The target is a DUF1492 domain-containing protein from Peptoniphilus, possibly just one domain of it. Its site is mostly helical, with a short stretch of loop, and mixes hydrophobic and charged side chains.

Target sequence: MTKKEFREIIYLDHLINSKLRLLDNLKSSRLQVKGMQLKSDVVQVSKQGNKQEDLIIRILDLEKEITKDIDKLIREKKKAKTIIDKLDGPYKVIMSMRYLECMKWEEIAYRLDYSIQAVYKIHGQALKRVE

The starting design is an 88-residue minibinder: SPSNLSNEELKRIVEEIASELPSNSTEEEVREYFSALSKYGYEVLIVKRLEIEGDTYFMVRFKSKRKRPMAILGAEGGRLKNIWLRIQ

The predicted pose of the binder on its target:
């Protein structure tokens, strides 16, 4: 497993979170459009109905994207776990915290009582051991 | 029940609930255990079982008035464990 593939785990983590925020915004917009449609006495049905259907389609497409990204994230984490389980000592700990728990560098340093520079150095050494 | 748990409090509660579930739990059992979040103002929206390379996972999405978190559960040591949590 390459350095690029480990970075993909962190990328997917951020991407999924971003798409979940977008999904929430789209669902809120759908509720606003539905409320407008219900309150109008004079409605051009084709225009208002088309907006509702467009939002539903975007929501369904985004949900499908999120599911694919989660599937890929889990697959990459499984590969990473197999490799990380072969490491020992601080290499295993830092790689697990970073890539299996998707923990931020600052939190890793805090929990291990290491400087952030020490975490980066151990991480760099761990990457050489798995490449 | 407070509807605005801190993110760290929610993470701890999700991990606690997951650890009480056997690794061979059904979707219905997972949903039932996560219904305990209702006392904190969260409602379970979806529990979906995923099969990925021969292993079983659960996607759990739940909501409060302000947040729509999602958890992924996987097996560890005969019990479920929260392996991913995003809080929005």
């Amino acid at each position: 497993m390459t350095k690029k593939e480990f970075r993909e785990i962190i990328y997917l983590d951020h991407l999924i979170n971003s798409k979940l925020r977008l999904l929430d915004n789209l669902k809120s917009s759908r509720l606003q459009v539905k409320g407008m449609q219900l309150k109008s006495d004079v409605v051009q049905v084709s225009k208002q109905g088309n907006k509702q259907e467009d939002l539903i389609i975007r929501i369904l497409d985004l949900e499908k994207e999120i599911t694919k990204d989660i599937d890929k994230l889990i697959r990459e984490k499984k590969k990473a776990k197999t490799i990380i389980d072969k490491l020992d000592g601080p290499y295993k700990v830092i790689m697990s915290m970073r890539y299996l728990e998707c923990m931020k560098w600052e939190e890793i340093a805090y929990r291990l009582d290491y400087s952030i520079q020490a975490v980066y150095k151990i991480h760099g050494q761990a990457l050489k051991r798995v490449e | 029940s407070p509807s605005n748990l801190s993110n760290e409090e929610l993470k701890r509660i999700v991990e606690e609930i997951a650890s009480e579930l056997p690794s061979n739990s059904t979707e219905e059992e997972v949903r039932e255990y996560f219904s305990a979040l209702s006392k904190y103002g969260y409602e379970v929206l979806i529990v979906k079982r995923l099969e990925i390379e021969g292993d079983t996972y659960f996607m759990v999405r739940f909501k409060s008035k302000r947040k729509r978190p999602m958890a992924i559960l996987g097996a560890e040591g005969g019990r479920l464990k929260n392996i991913w949590l995003r809080i929005q």

All structures and binding outcomes here come from computer prediction, not measurement. Each variant mutates the binder and is compared with the parent sequence, the best design so far.

## Position 7

Q: What does Asn7→Trp do in the first helix?

A: It brings a predicted gain and is carried forward. Neither side chain holds a steady contact with the target, so the contacts do not explain the result.

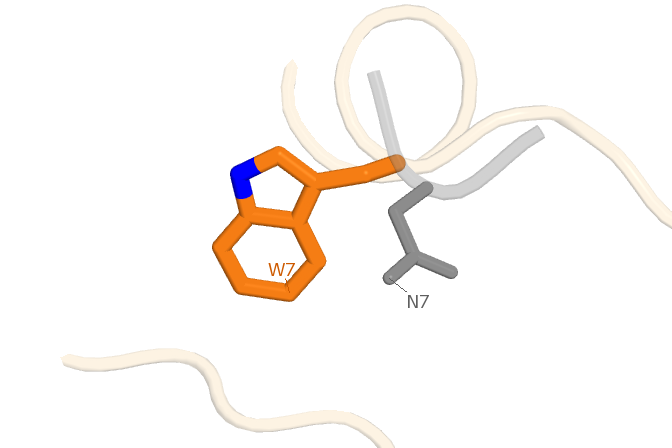
Asn7→Trp, with the old side chain gray and the new one orange; target residues, blue in close-ups, are too distant to be drawn. Dashes in these pictures mark polar contacts in a single prediction; the discussion ignores those that don't recur across predictions.

## Position 57

Q: How does Tyr57→Trp fare in the second strand?

A: The predicted loss is large. Tyrosine rests against the target's Ile74, whereas the variant cannot be placed reliably on the target, leaving the cause unclear.

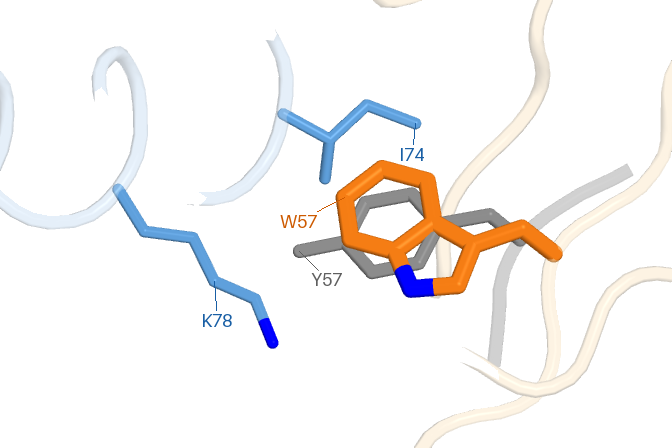
Tyr57→Trp beside target Ile74 and Lys78.

## Position 59

Q: What about Met59→Phe, on the same strand?

A: A predicted gain makes this the parent sequence. Methionine only grazes target Ile70, while phenylalanine lies against both Leu20 and Ile70, probably covering that hydrophobic patch better. The binder also shifts, bringing its Trp7 against target Glu101 and Arg111.

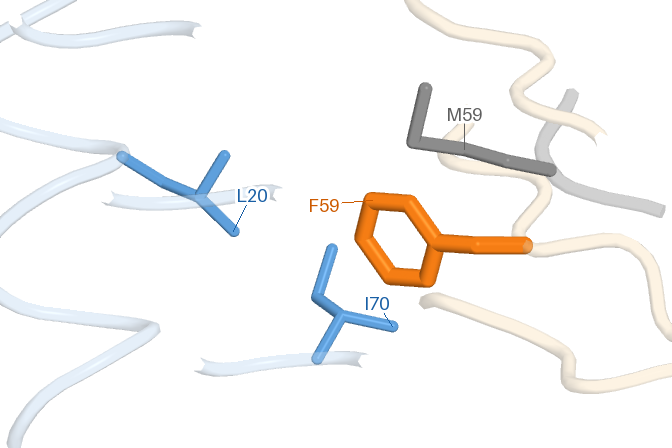
Met59→Phe with target Leu20 and Ile70.

## A charge at 59

Q: What follows from Phe59→Arg?

A: A large predicted loss. Arginine gives up target Leu20 and Ile70 for a salt bridge to Glu63 and a hydrogen bond to Thr67, and the binder moves. These polar links apparently cannot replace the hydrophobic packing.

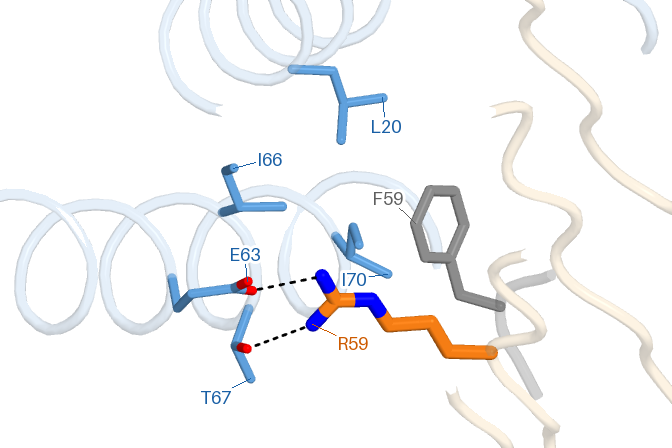
Phe59→Arg among target Leu20, Glu63, Thr67 and Ile70.

## Position 48

Q: Does Lys48→Arg matter in the first strand?

A: Yes, it gives a predicted loss. Lysine sits against target Thr67, which arginine hardly reaches. The charge is unchanged, so the broader tip may fit less well.

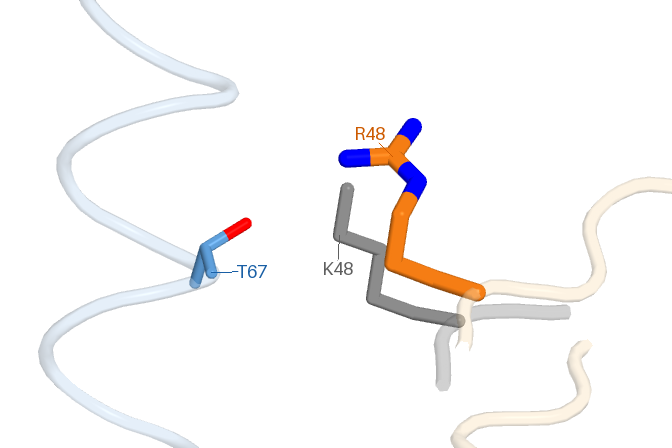
Lys48→Arg near target Thr67.

## Proline at 7

Q: How is Trp7→Pro received?

A: With a predicted loss. Tryptophan now touches target Glu101, Met103 and Arg111, while proline just brushes Arg111. Proline also constrains the backbone and might disturb the helix.

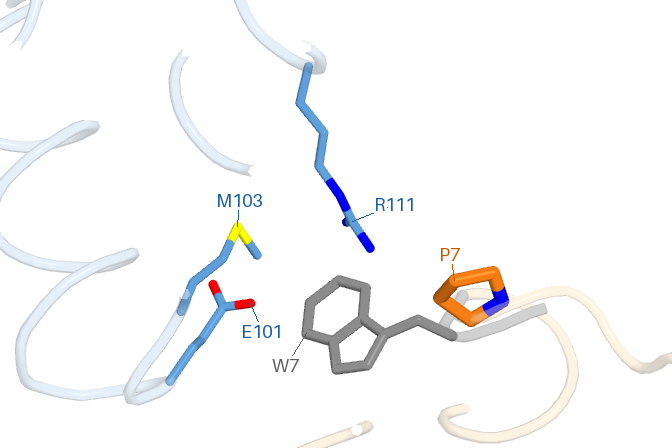
Trp7→Pro with target Glu101, Met103 and Arg111.

## Position 61

Q: What happens with Arg61→Phe in the second strand?

A: This predicted gain is kept. Phenylalanine retains the contact with target Leu20 but drops arginine's salt bridge to Asp24. The binder's Lys63 takes over that bridge, and its Ile46 meets target Leu20 and Leu23, suggesting a more complete hydrophobic cluster.

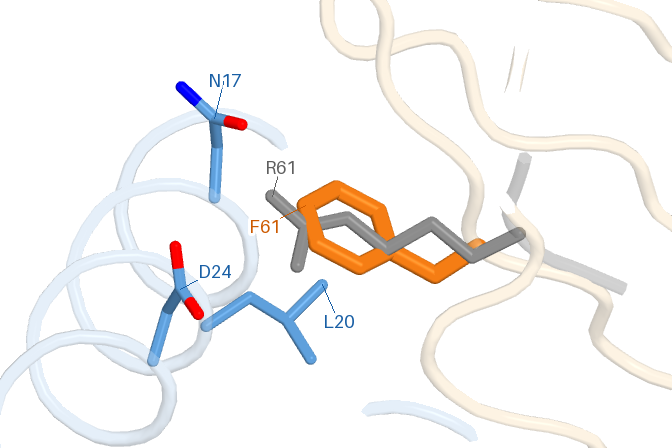
Arg61→Phe beside target Asn17, Leu20 and Asp24.

## Position 53

Q: What is the effect of Glu53→Asp, in a loop?

A: Predicted binding is about the same, and the parent sequence stays. Both acids form salt bridges with target Arg75 and Lys78, so either length seems adequate.

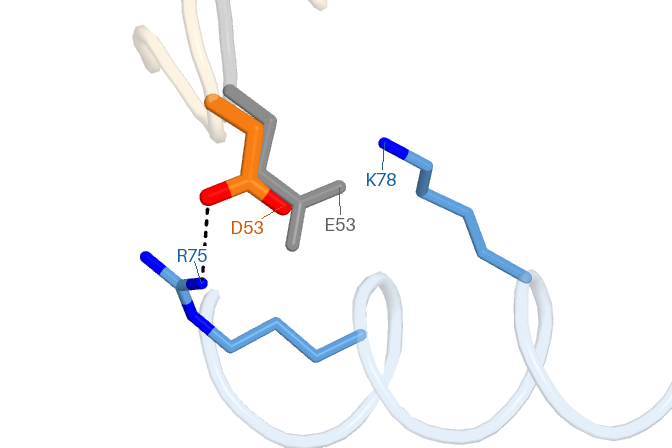
Glu53→Asp with target Arg75 and Lys78.

## Position 68

Q: And Arg68→Lys, in another loop?

A: The result is a predicted loss. Both residues lie against target Arg21, but only arginine forms a salt bridge with Asp24. Its longer reach plausibly matters in this parent sequence.

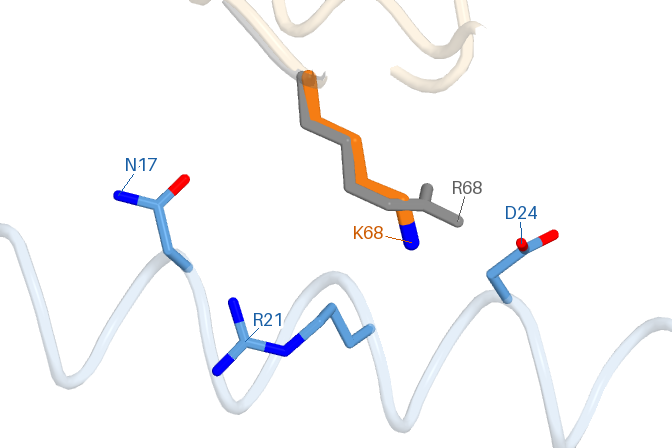
Arg68→Lys near target Asn17, Arg21 and Asp24.

## Position 8

Q: What does Glu8→Gln do in the first helix?

A: It leaves the prediction essentially level and is not kept. A salt bridge with target Arg111 dwindles to a glancing contact, so that charge pair appears to contribute little.

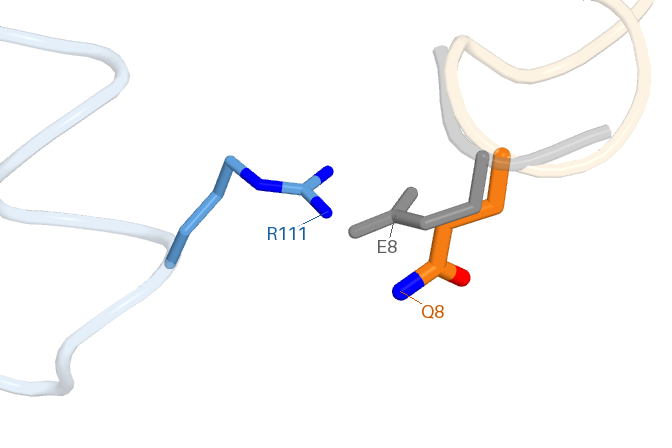
Glu8→Gln beside target Arg111.

## Position 72

Q: How does Ile72→Ser fare in the third strand?

A: It suffers a large predicted loss. Isoleucine nestles against target Ile74 and Lys77, whereas serine only skims Lys77. The binder shifts, and its Trp84 leaves target Leu100. A small polar group probably leaves this surface poorly filled.

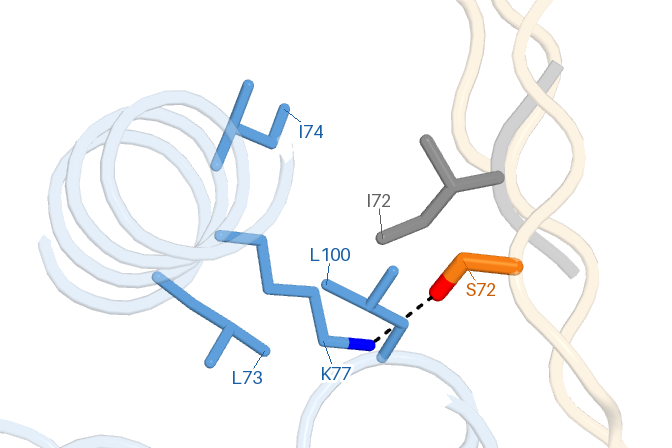
Ile72→Ser among target Leu73, Ile74, Lys77 and Leu100.

## Asparagine at 7

Q: What if Trp7→Asn restores the starting residue?

A: There is no appreciable predicted change, and tryptophan stays. Its contact with target Arg111 gives way to faint ones with Glu107 and Arg111. The earlier advantage of tryptophan does not show in this background.

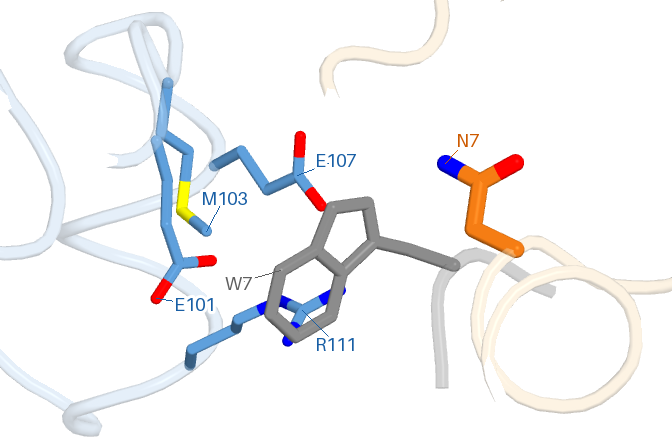
Trp7→Asn with target Glu101, Met103, Glu107 and Arg111.

## Glycine at 7

Q: And if Trp7→Gly removes the side chain?

A: The prediction again holds steady, as does the parent sequence. Glycine loses target Arg111 and has no lasting contact. This hints that proline's earlier loss reflects its backbone, although the parent sequence has since changed.

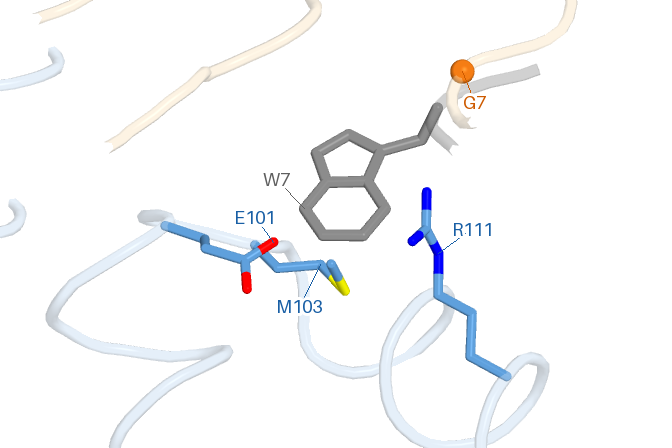
Trp7→Gly near target Glu101, Met103 and Arg111.

## Position 57 again

Q: What does Tyr57→Trp do in the current parent sequence?

A: This time it yields a predicted gain and is adopted. Both rings lie against target Ile74 and Lys78, though tryptophan offers more surface. Elsewhere, binder Lys11 pairs with target Glu101 and binder Phe59 reaches target Ile16, while binder Asp55 and Arg68 lose their salt bridges.

Since the first attempt, the binder has acquired Phe59 and Phe61. They may seat it so that the larger ring fits, but neither is tested alone for this effect.

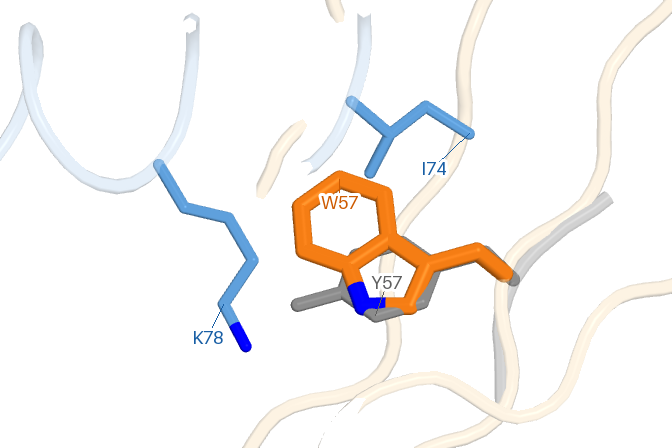
Tyr57→Trp with target Ile74 and Lys78.

## Position 83

Q: What comes of Ile83→Arg in the fourth strand?

A: A large loss is predicted. Isoleucine has only marginal contact with target Glu101, and arginine has no steady partner. Binder Lys11 and Glu53 lose salt bridges to target Glu101 and Arg75, respectively, so the effect may be indirect, perhaps through the binder's fold.

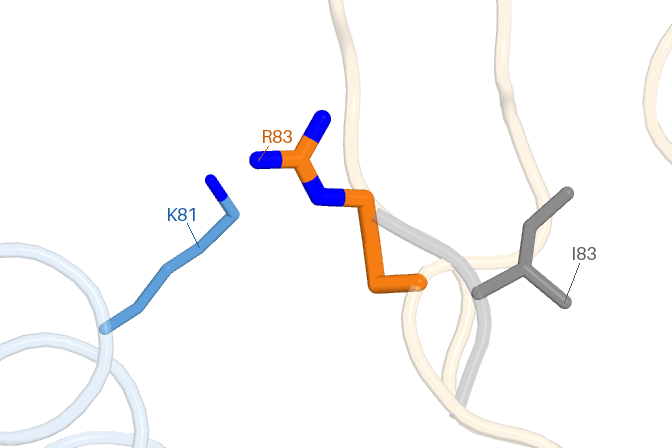
Ile83→Arg near target Lys81.

## Valine at 57

Q: Where does Trp57→Val lead?

A: To a large predicted loss. Valine keeps target Ile74 but no longer reaches Lys78. Binder Asp55 and Arg68 regain their salt bridges, which evidently do not make up for the missing ring.

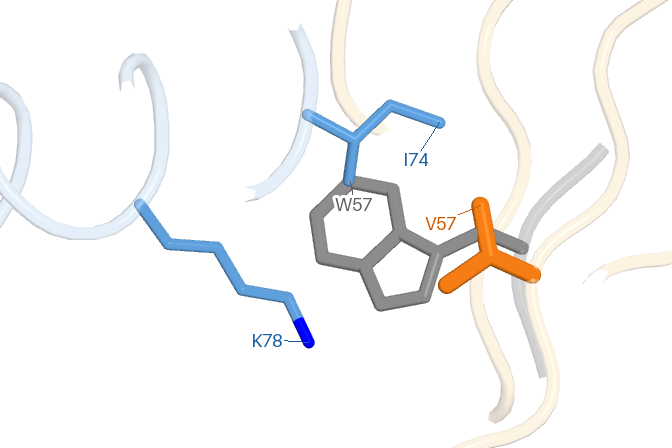
Trp57→Val beside target Ile74 and Lys78.

## Position 8 again

Q: How does Glu8→Gln behave with Trp57 present?

A: The predicted outcome is neutral, so glutamate remains. A hydrogen bond replaces the salt bridge to target Arg111, and the charge again looks dispensable.

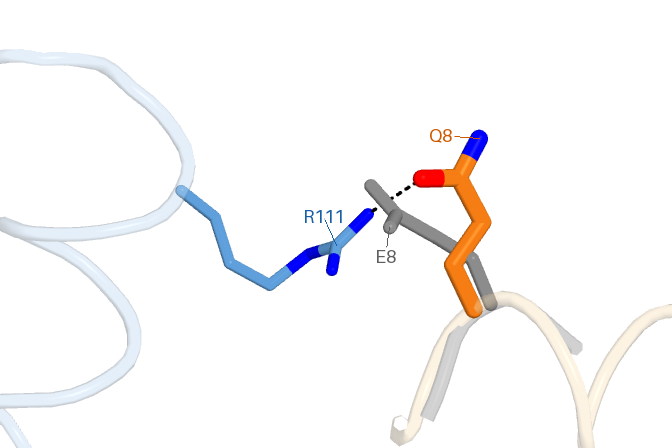
Glu8→Gln with target Arg111.

## Isoleucine at 61

Q: What about Phe61→Ile?

A: It comes out as a predicted loss. Both side chains touch target Leu20, but binder Ile46 loses target Leu20 and Leu23, and binder Leu50 loses target Ile70. The ring seems to support its neighbors' packing in a way isoleucine does not.

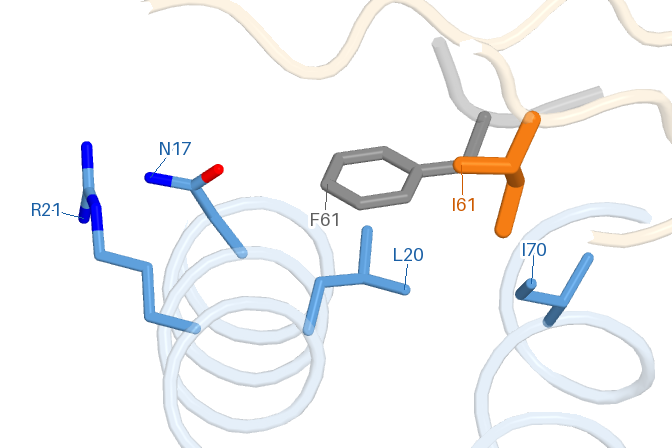
Phe61→Ile among target Asn17, Leu20, Arg21 and Ile70.

## The best design and its lessons

The best design carries Asn7→Trp, Tyr57→Trp, Met59→Phe and Arg61→Phe. Together they give a large predicted gain over the start, with a confidently modelled interface.

Final sequence: SPSNLSWEELKRIVEEIASELPSNSTEEEVREYFSALSKYGYEVLIVKRLEIEGDTWFFVFFKSKRKRPMAILGAEGGRLKNIWLRIQ

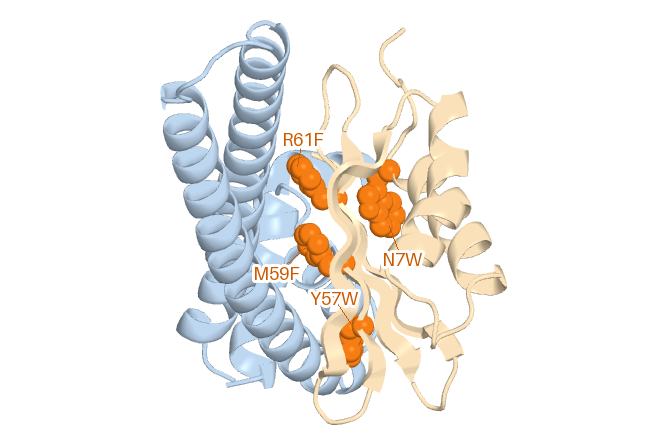
The final complex, with the target pale blue, the binder pale orange and the side chains that differ from the start as orange spheres.

The predictions favor hydrophobic cover across the target's helices. Binder Phe59 covers target Ile16, Leu20 and Ile70, with binder Phe61 also on Leu20. Binder Ile72 meets target Leu73, Ile74 and Lys77. Position 57 favors an aromatic ring against target Ile74 and Lys78, with tryptophan preferred only once both phenylalanines are present.

Around this core, either acid at binder position 53 pairs with target Arg75 and Lys78, while Lys48 and Arg68 are favored over their like-charged substitutes. Binder Trp84, against target Leu100, and Arg86, paired with target Asp13, also contribute contacts but are never mutated. Positions 7 and 8 look more tolerant.

The predictions argue against arginine at binder positions 59 and 83, serine at 72, valine at 57, isoleucine at 61 and proline at 7. Above all, they disfavor trading hydrophobic packing for salt bridges.